# A nanobody against a Roseobacteraceae cupin protein

The starting design was a nanobody docked against the (S)-ureidoglycine aminohydrolase cupin domain-containing protein from Roseobacteraceae. All structures were computed, and each outcome is a forecast of binding rather than a measurement.

Target sequence: MSFIKFVDQNPEAVEKDLHDDILEGNPKQFSWMMYDGHQQAIRSGVWDSTAGKFTAVMDGIVEFCHILKGSATIKTGDGKSYDVAAGDAFVMSAGLETEWTVDNYIKKHFVIVAVDNLPPQDAD

Starting nanobody: EVQLVESGGGLVQAGGSLRLSCVASGILLEMKIMAWYRQPPGNERDWVATILADSTHYADSVKGRFTVSRDNAKNTLYLQMNSLEPEDTATYYCWDNIRKIWGQGTLVTVSS

The two are predicted to dock like this:
């Protein structure tokens, strides 16, 4: 059992390979993994990106995001667009396919939960 | 079972046009990231275009000449290719980004 305060951590930054996900520009993205539990089924940390357009797909995962700095526009497969900026929090549910546009810079806290092996949601 | 079937390839003169189709079965294309790739003879597959909803993106080599679109009622992805050049000669594939599934490909040959 652990209590993990992100400001007390100093993990090595890992650069994300965006080769197939880049749509425009040359965004550079790093992750700082603060928690990695249940054989990577639950991960949490910090992520950032410089300017560009790129795809992000929730393949078997749910992701909570809290924006710390900067902004982005997120388009979803139904054609809707969402502006997010510092102070905003949101969830991307499993199966969601998105396009991100970052004009300058964005940084976020994230929590990723793998859901492929979880019990199905109860019917409402 | 998910399947992607490309069609519409053929022989065309430089400066000509073709429209490629990709019909999907076992999956609805609506709300999906879909892409076109091409493989020139003796070369690796190259990205051509990507679509999500109405948002479209193109490789620099095809911008202004190619248009990707979809018809959700027909569950079909299209690539309209105009002002074709001999360098556009390739087998063209549609691609499902989540399932990592290719179609069988359709050959486009552009003669000078």
């Amino acid at each position: 059992m652990s209590f993990i305060k992100f400001v007390d951590q100093n993990p090595e930054a890992v650069e994300k390979d965006l080769h197939d996900d880049i749509l425009e520009g040359n965004p550079k993205q790093f992750s700082w993994m603060m928690y990695d539990g249940h054989q990577q089924a639950i991960r949490s940390g910090v992520w950032d990106s410089t300017a560009g357009k790129f795809t992000a797909v929730m393949d078997g995962i749910v992701e909570f995001c809290h924006i710390l700095k900067g902004s982005a526009t997120i388009k979803t497969g139904d054609g809707k667009s969402y502006d997010v900026a510092a102070g905003d929090a949101f969830v991307m549910s499993a199966g969601l396919e998105t396009e991100w546009t970052v004009d300058n810079y964005i940084k976020k806290h994230f929590v990723i939960v793998a859901v492929d092996n979880l019990p199905p949601q109860d019917a409402d | 079972e998910v399947q992607l079937v490309e069609s519409g390839g053929g022989l065309v003169q430089a400066g000509g046009s073709l429209r490629l189709s990709c019909v999907a079965s076992g999956i609805l294309l609506e709300m999906k990231i879909m892409a076109w790739y091409r493989q020139p003879p003796g070369n690796e597959r190259d990205w051509v275009a990507t679509i999500l909803a109405d948002s479209t993106h193109y490789a620099d080599s095809v911008k202004g000449r190619f248009t990707v679109s979809r018809d959700n009622a027909k569950n079909t992805l299209y690539l309209q290719m105009n002002s074709l050049e001999p360098e556009d000669t390739a087998t063209y594939y549609c691609w499902d980004n989540i399932r990592k599934i290719w179609g069988q490909g359709t050959l486009v040959t552009v003669s000078s």

Numbering runs sequentially along each chain, without an antibody scheme. CDR1 and CDR2 made most of the contacts, lying across the target's strand at E97 to E99 and reaching its loops at L23 and G77. From CDR3, the binder's I98 rested on the target's V57 and E97.

## The CDR1 and CDR2 surface

Step 1 combined M31G and K32G in CDR1, where the methionine had lain against the target's G77 and D78, and the lysine against its E97. Predicted binding was far weaker, with no reliable pose. Glycine removes side-chain packing and loosens a loop; either could have mattered, and the two edits were not separated.

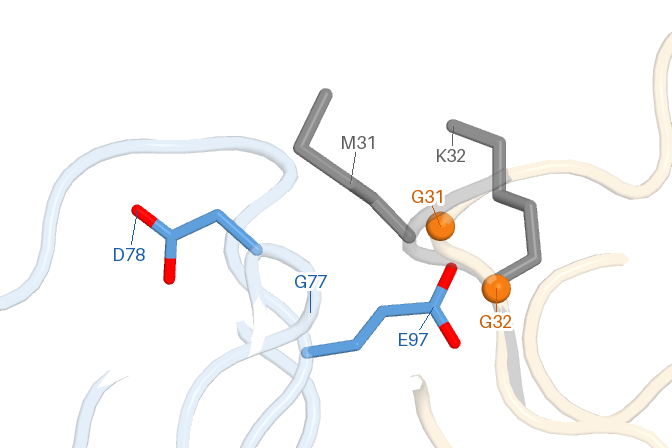
M31G and K32G near the target's G77, D78 and E97, with old side chains in gray, new ones in orange and target residues in blue. In every panel, a dashed line is a polar contact in that particular model; only those that persist from model to model count as bonds in the text.

Step 2 paired T50K with H57L in CDR2. Both original residues touched the target's L23, and the histidine also hydrogen-bonded to its E99. The pair was predicted to destabilize the complex severely, and the placement became uncertain. Leucine cannot make that hydrogen bond, and lysine brings a charge to a hydrophobic contact, but neither could be blamed alone.

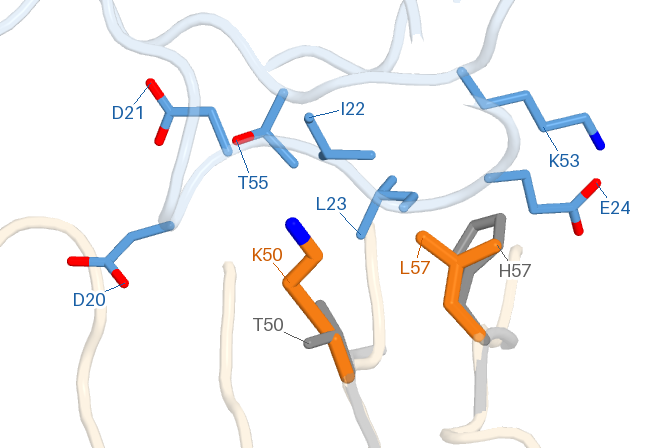
T50K and H57L with the target's L23, E24, K53 and T55.

Step 3 made I33V in CDR1. The isoleucine had contacted the target's T55 and E97, with a backbone hydrogen bond to the latter. Predicted binding was essentially unchanged, and the edit was not kept. Valine retained the T55 contact and the backbone bond but lost the packing on E97, while the binder's I98 gained a contact with the target's D59. A slightly smaller branched side chain apparently sufficed.

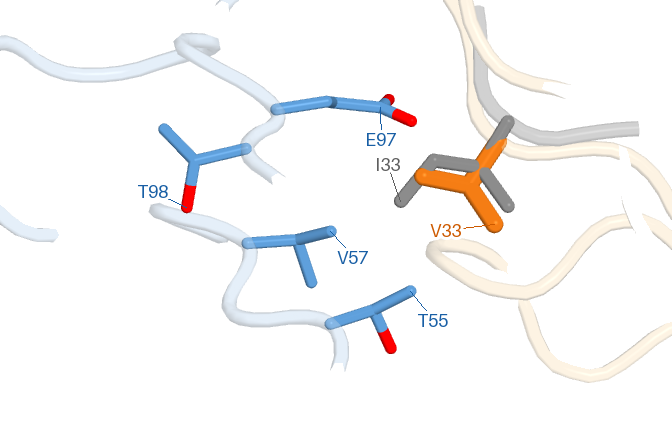
I33V with the target's T55, V57 and E97.

## CDR3 beside the target's V57, and the neighboring loops

In step 4, I98W replaced the CDR3 isoleucine that rested on the target's V57 and E97. The variant was level with the running best by the score and was set aside. Tryptophan kept both contacts, reached the target's G95 and D59, and hydrogen-bonded to D59; the binder's K32 also formed a salt bridge with the target's E97. There was evidently room here, but extra contacts did not bring a predicted gain.

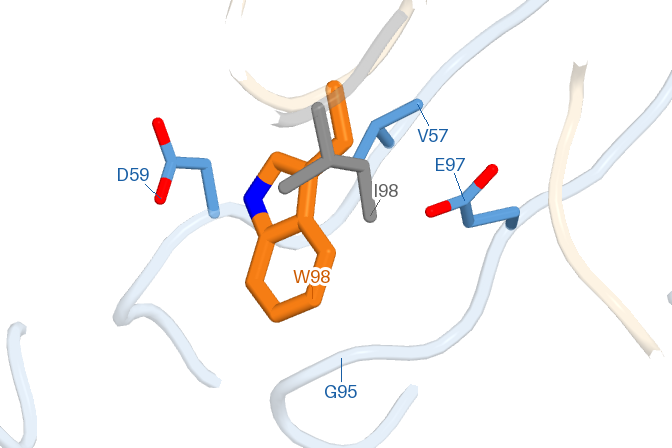
I98W with the target's V57, D59, G95 and E97.

Step 5 tried I33Y, at the CDR1 residue lying on the target's T55 and E97. This was predicted to destabilize the complex greatly, and no dependable pose emerged. Since valine had been tolerated, the aromatic ring was probably too large for a place where the backbone approached the target closely.

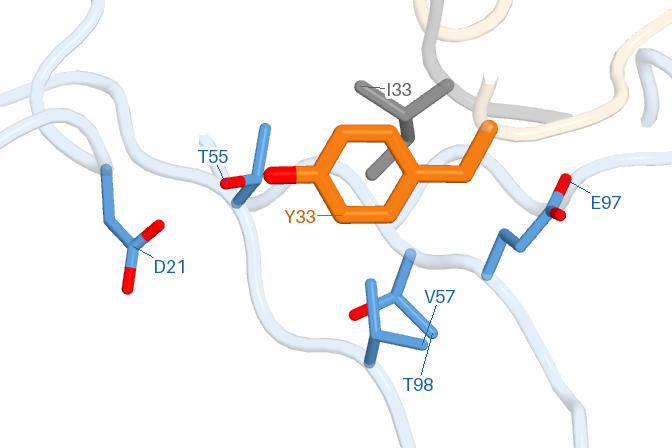
I33Y with the target's T55, V57, E97 and T98.

Step 6 was A53L in CDR2, where alanine had touched the target's G77. The design was far inferior by the score and could not be placed with confidence. A methyl group can sit close to a glycine's backbone, and leucine may have pushed the loops apart.

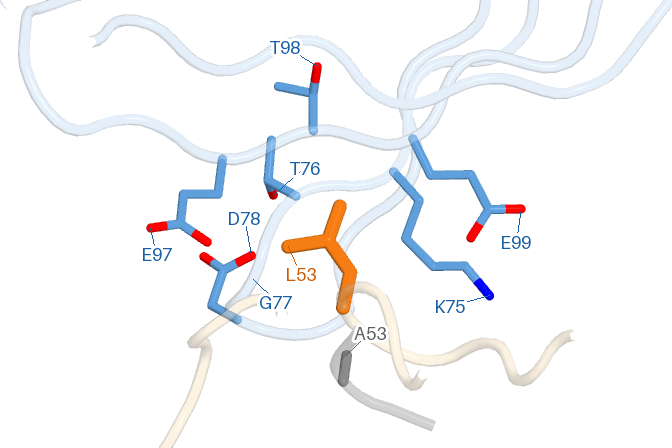
A53L with the target's T76, G77 and D78.

Step 7 introduced I98R, again changing the isoleucine on the target's V57 and E97. Predicted binding was stronger, and this became the running best. Arginine stayed against V57 and formed a salt bridge with the target's D59. Its long aliphatic stem and charged tip plausibly suited a hydrophobic spot bordered by an acid, though that did not establish that a charge was required.

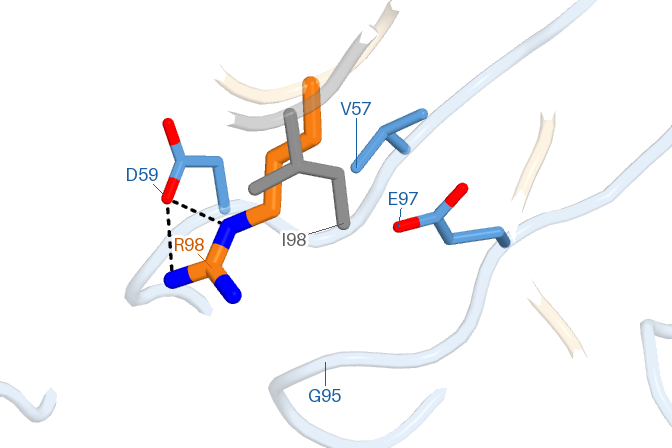
I98R with the target's V57, D59, G95 and E97.

## Contacts along the target's E97 to E99 strand

Step 8 applied I33Y to the design carrying R98, in which the isoleucine still met the target's T55 and E97. Predicted binding fell sharply, again without a trustworthy pose. The change in CDR3 had apparently made no room for the ring.

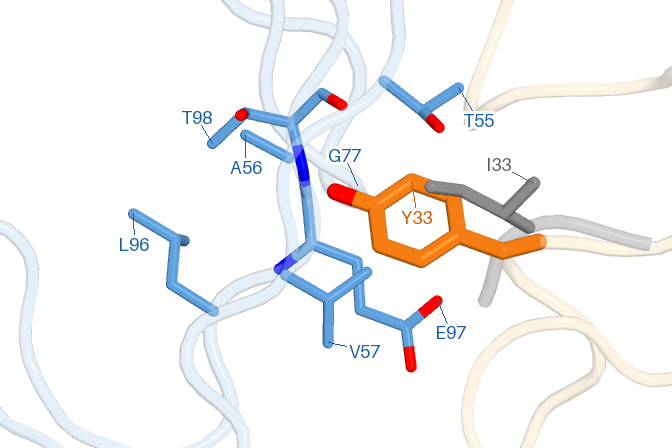
I33Y with the target's T55, A56, V57 and E97.

Step 9 tested H57N in CDR2. The histidine had fitted against the target's L23 and E99 and hydrogen-bonded to E99. The edit was predicted to destabilize the complex substantially and left the docking unresolved. Asparagine can donate hydrogen bonds, so polarity alone seemed insufficient to replace the ring.

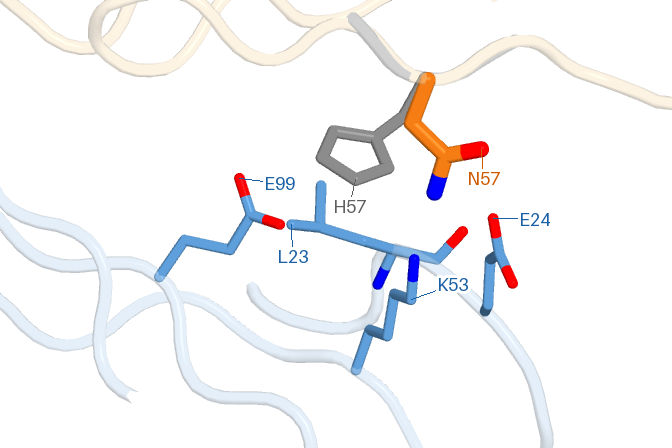
H57N with the target's L23, E24, K53 and E99.

Step 10, H57Y, exchanged the same histidine, with its contacts to the target's L23 and E99, for a larger ring. By the score it was far inferior, and its pose was unreliable. Tyrosine holds its polar group farther out, suggesting that the site depended on histidine's particular size and hydrogen-bond geometry.

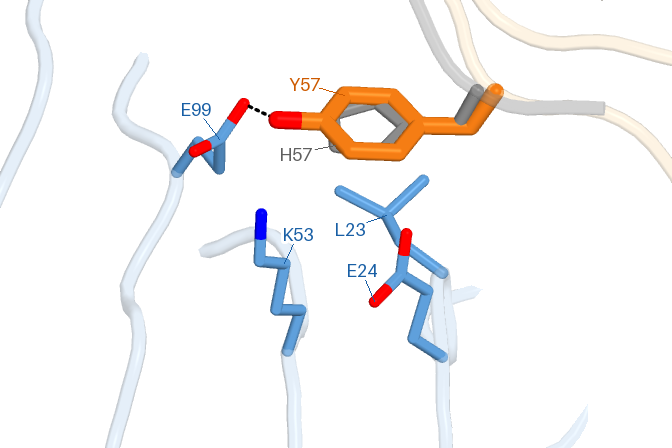
H57Y with the target's L23, E24, K53 and E99.

Step 11 placed L52K in CDR2, where leucine had nestled among the target's T76, G77, E97, T98 and E99. Predicted binding was much weaker, and no convincing arrangement was found. Despite the nearby glutamates, lysine probably could not reproduce leucine's close packing.

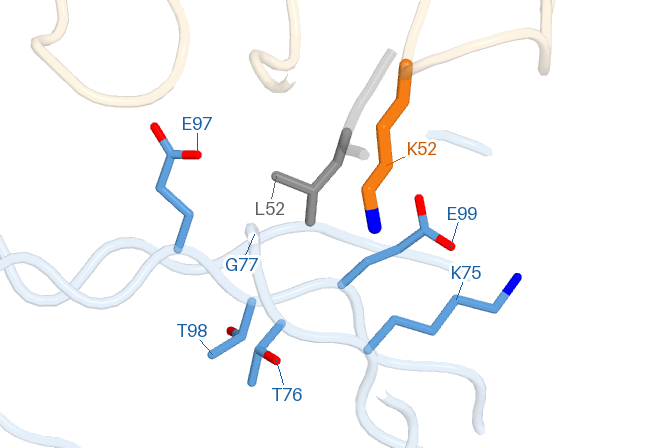
L52K with the target's T76, G77 and E97 to E99.

Step 12 made L52I, swapping the leucine between the target's G77 loop and E97 to E99 strand for its isomer. A large destabilization was predicted, with no settled pose. Isoleucine is similarly hydrophobic but branches nearer the backbone, so shape was the likely requirement.

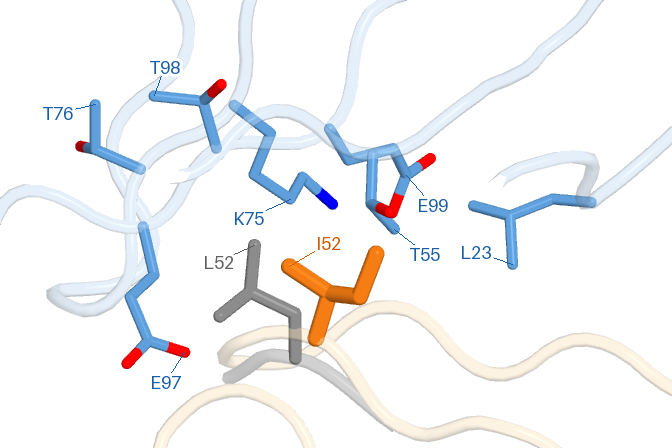
L52I with the target's T76 and E97 to E99.

## CDR3 by the target's D20 and D21

Step 13 was N97K in CDR3. The asparagine had only grazed the target's D20, D21, T55 and V57. The edit was predicted to stabilize the complex and joined R98 in the running best. Lysine formed a salt bridge with D21, hydrogen-bonded to the backbone of D20, and lay against D21 and T55. The binder's framework Y37 also gained a hydrogen bond to the target's D20, and the binder's W95 settled against that aspartate. The longer, positive side chain probably engaged an acidic loop that asparagine had hardly reached.

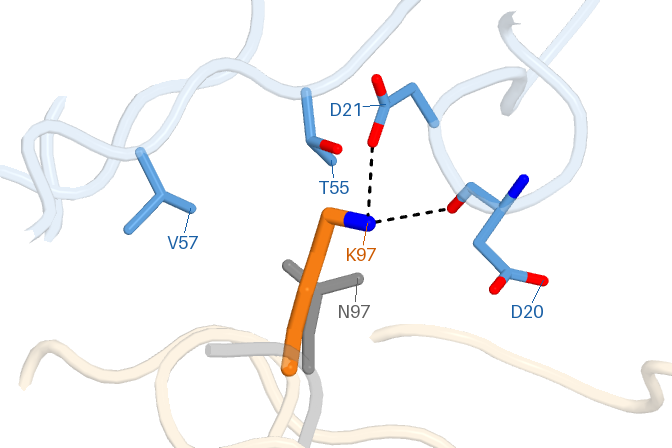
N97K with the target's D20, D21, T55 and V57.

## CDR1 and CDR2 from the target's G77 to L23

Step 14 combined I33T and A53H. The isoleucine had contacted the target's T55 and E97, and the alanine its G77. Predicted binding was far weaker, and the complex had no well-defined pose. Histidine may have crowded G77, as leucine seemed to, or threonine may have been too polar; the pair could not distinguish these explanations.

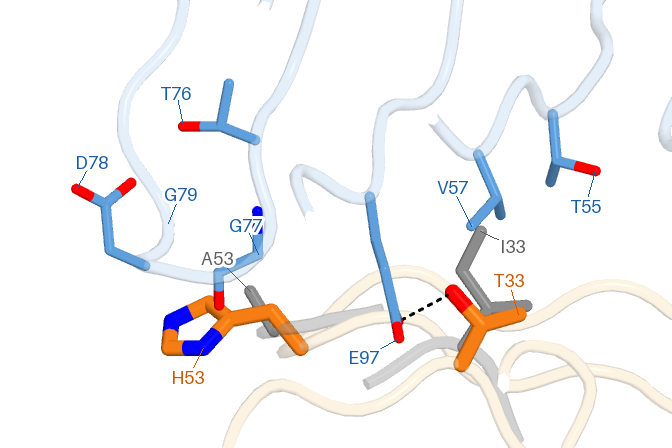
I33T and A53H with the target's T55, G77, D78 and E97.

Step 15 tried H57N with K97 present, the histidine still touching the target's L23 and bonding to its E99. The result was far inferior by the score. This time contacts could be read: asparagine touched L23 and hydrogen-bonded to the target's K53 and E99. However, the binder's D54 lost a salt bridge with the target's K75, and the binder's S55 no longer rested on that lysine. The shorter residue may have kept its own bonds by shifting the rest of CDR2.

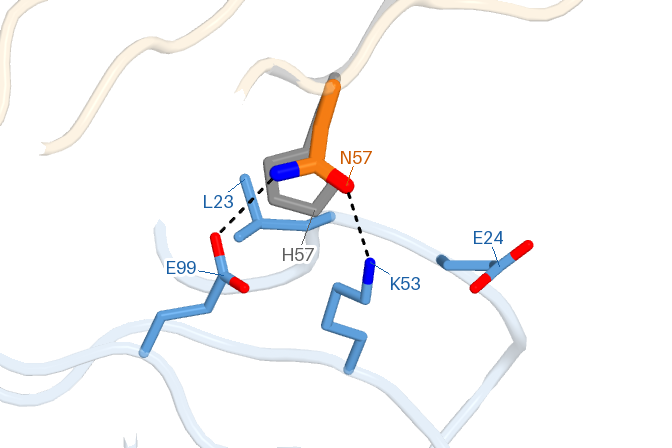
H57N with the target's L23, E24, K53 and E99.

## CDR3 around the target's D59

Step 16 paired R98L with R99N. The binder's R98 had lain against the target's V57, D59 and E97, forming a salt bridge with D59, whereas R99 had no persistent target contact. Predicted binding was stronger, and both edits entered the running best. Leucine gave up the salt bridge but covered the target's V57, D59, G95 and E97; the binder's N99 made no lasting contact either.

Elsewhere, the binder's K32 gained a salt bridge with the target's E97, and the binder's K97 a hydrogen bond to the target's T55. Less favorably, the binder's A53 left the target's G77, and the binder's D96 came close to the like-charged target E97. Leucine may have fitted better, or removing R99 may have reshaped the loop, so neither edit could take sole credit.

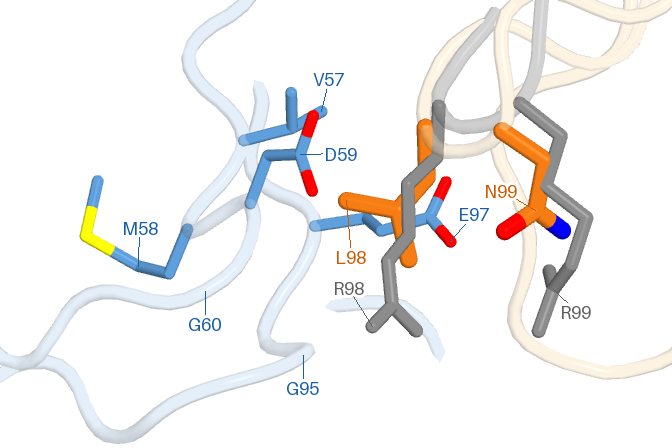
R98L and R99N with the target's V57, D59, G95 and E97.

## The resulting interface

The best design overall carried N97K, I98L and R99N, all in CDR3. Its predicted binding was far stronger than the starting design's, and its interface was modelled with confidence. The target's D59 still had a salt-bridge partner, now the binder's K100.

Final nanobody: EVQLVESGGGLVQAGGSLRLSCVASGILLEMKIMAWYRQPPGNERDWVATILADSTHYADSVKGRFTVSRDNAKNTLYLQMNSLEPEDTATYYCWDKLNKIWGQGTLVTVSS

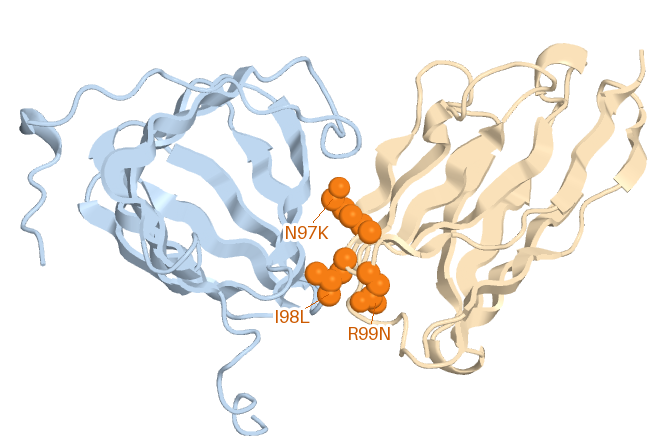
The whole final complex, with the target pale blue, the binder pale orange and the side chains that differ from the start as orange spheres.

## What this target wants from a binder

The predictions favor keeping the close fit of CDR1 and CDR2: isoleucine or valine at binder position 33 against the target's T55 and E97, leucine at 52 between its G77 loop and E97 to E99 strand, a small residue at 53, and histidine at 57 spanning its L23 and E99. The binder's M31, K32 and T50 also seem worth retaining, though they were changed only in pairs.

In CDR3, the predictions favor lysine at 97 to engage the target's D20 and D21. Position 98 accepted varied side chains that covered the target's V57, with leucine, alongside N99, giving the best predicted result. They argue against glycines at 31 and 32 together, added bulk at 33 or 53, and even conservative-looking replacements at 52 or 57.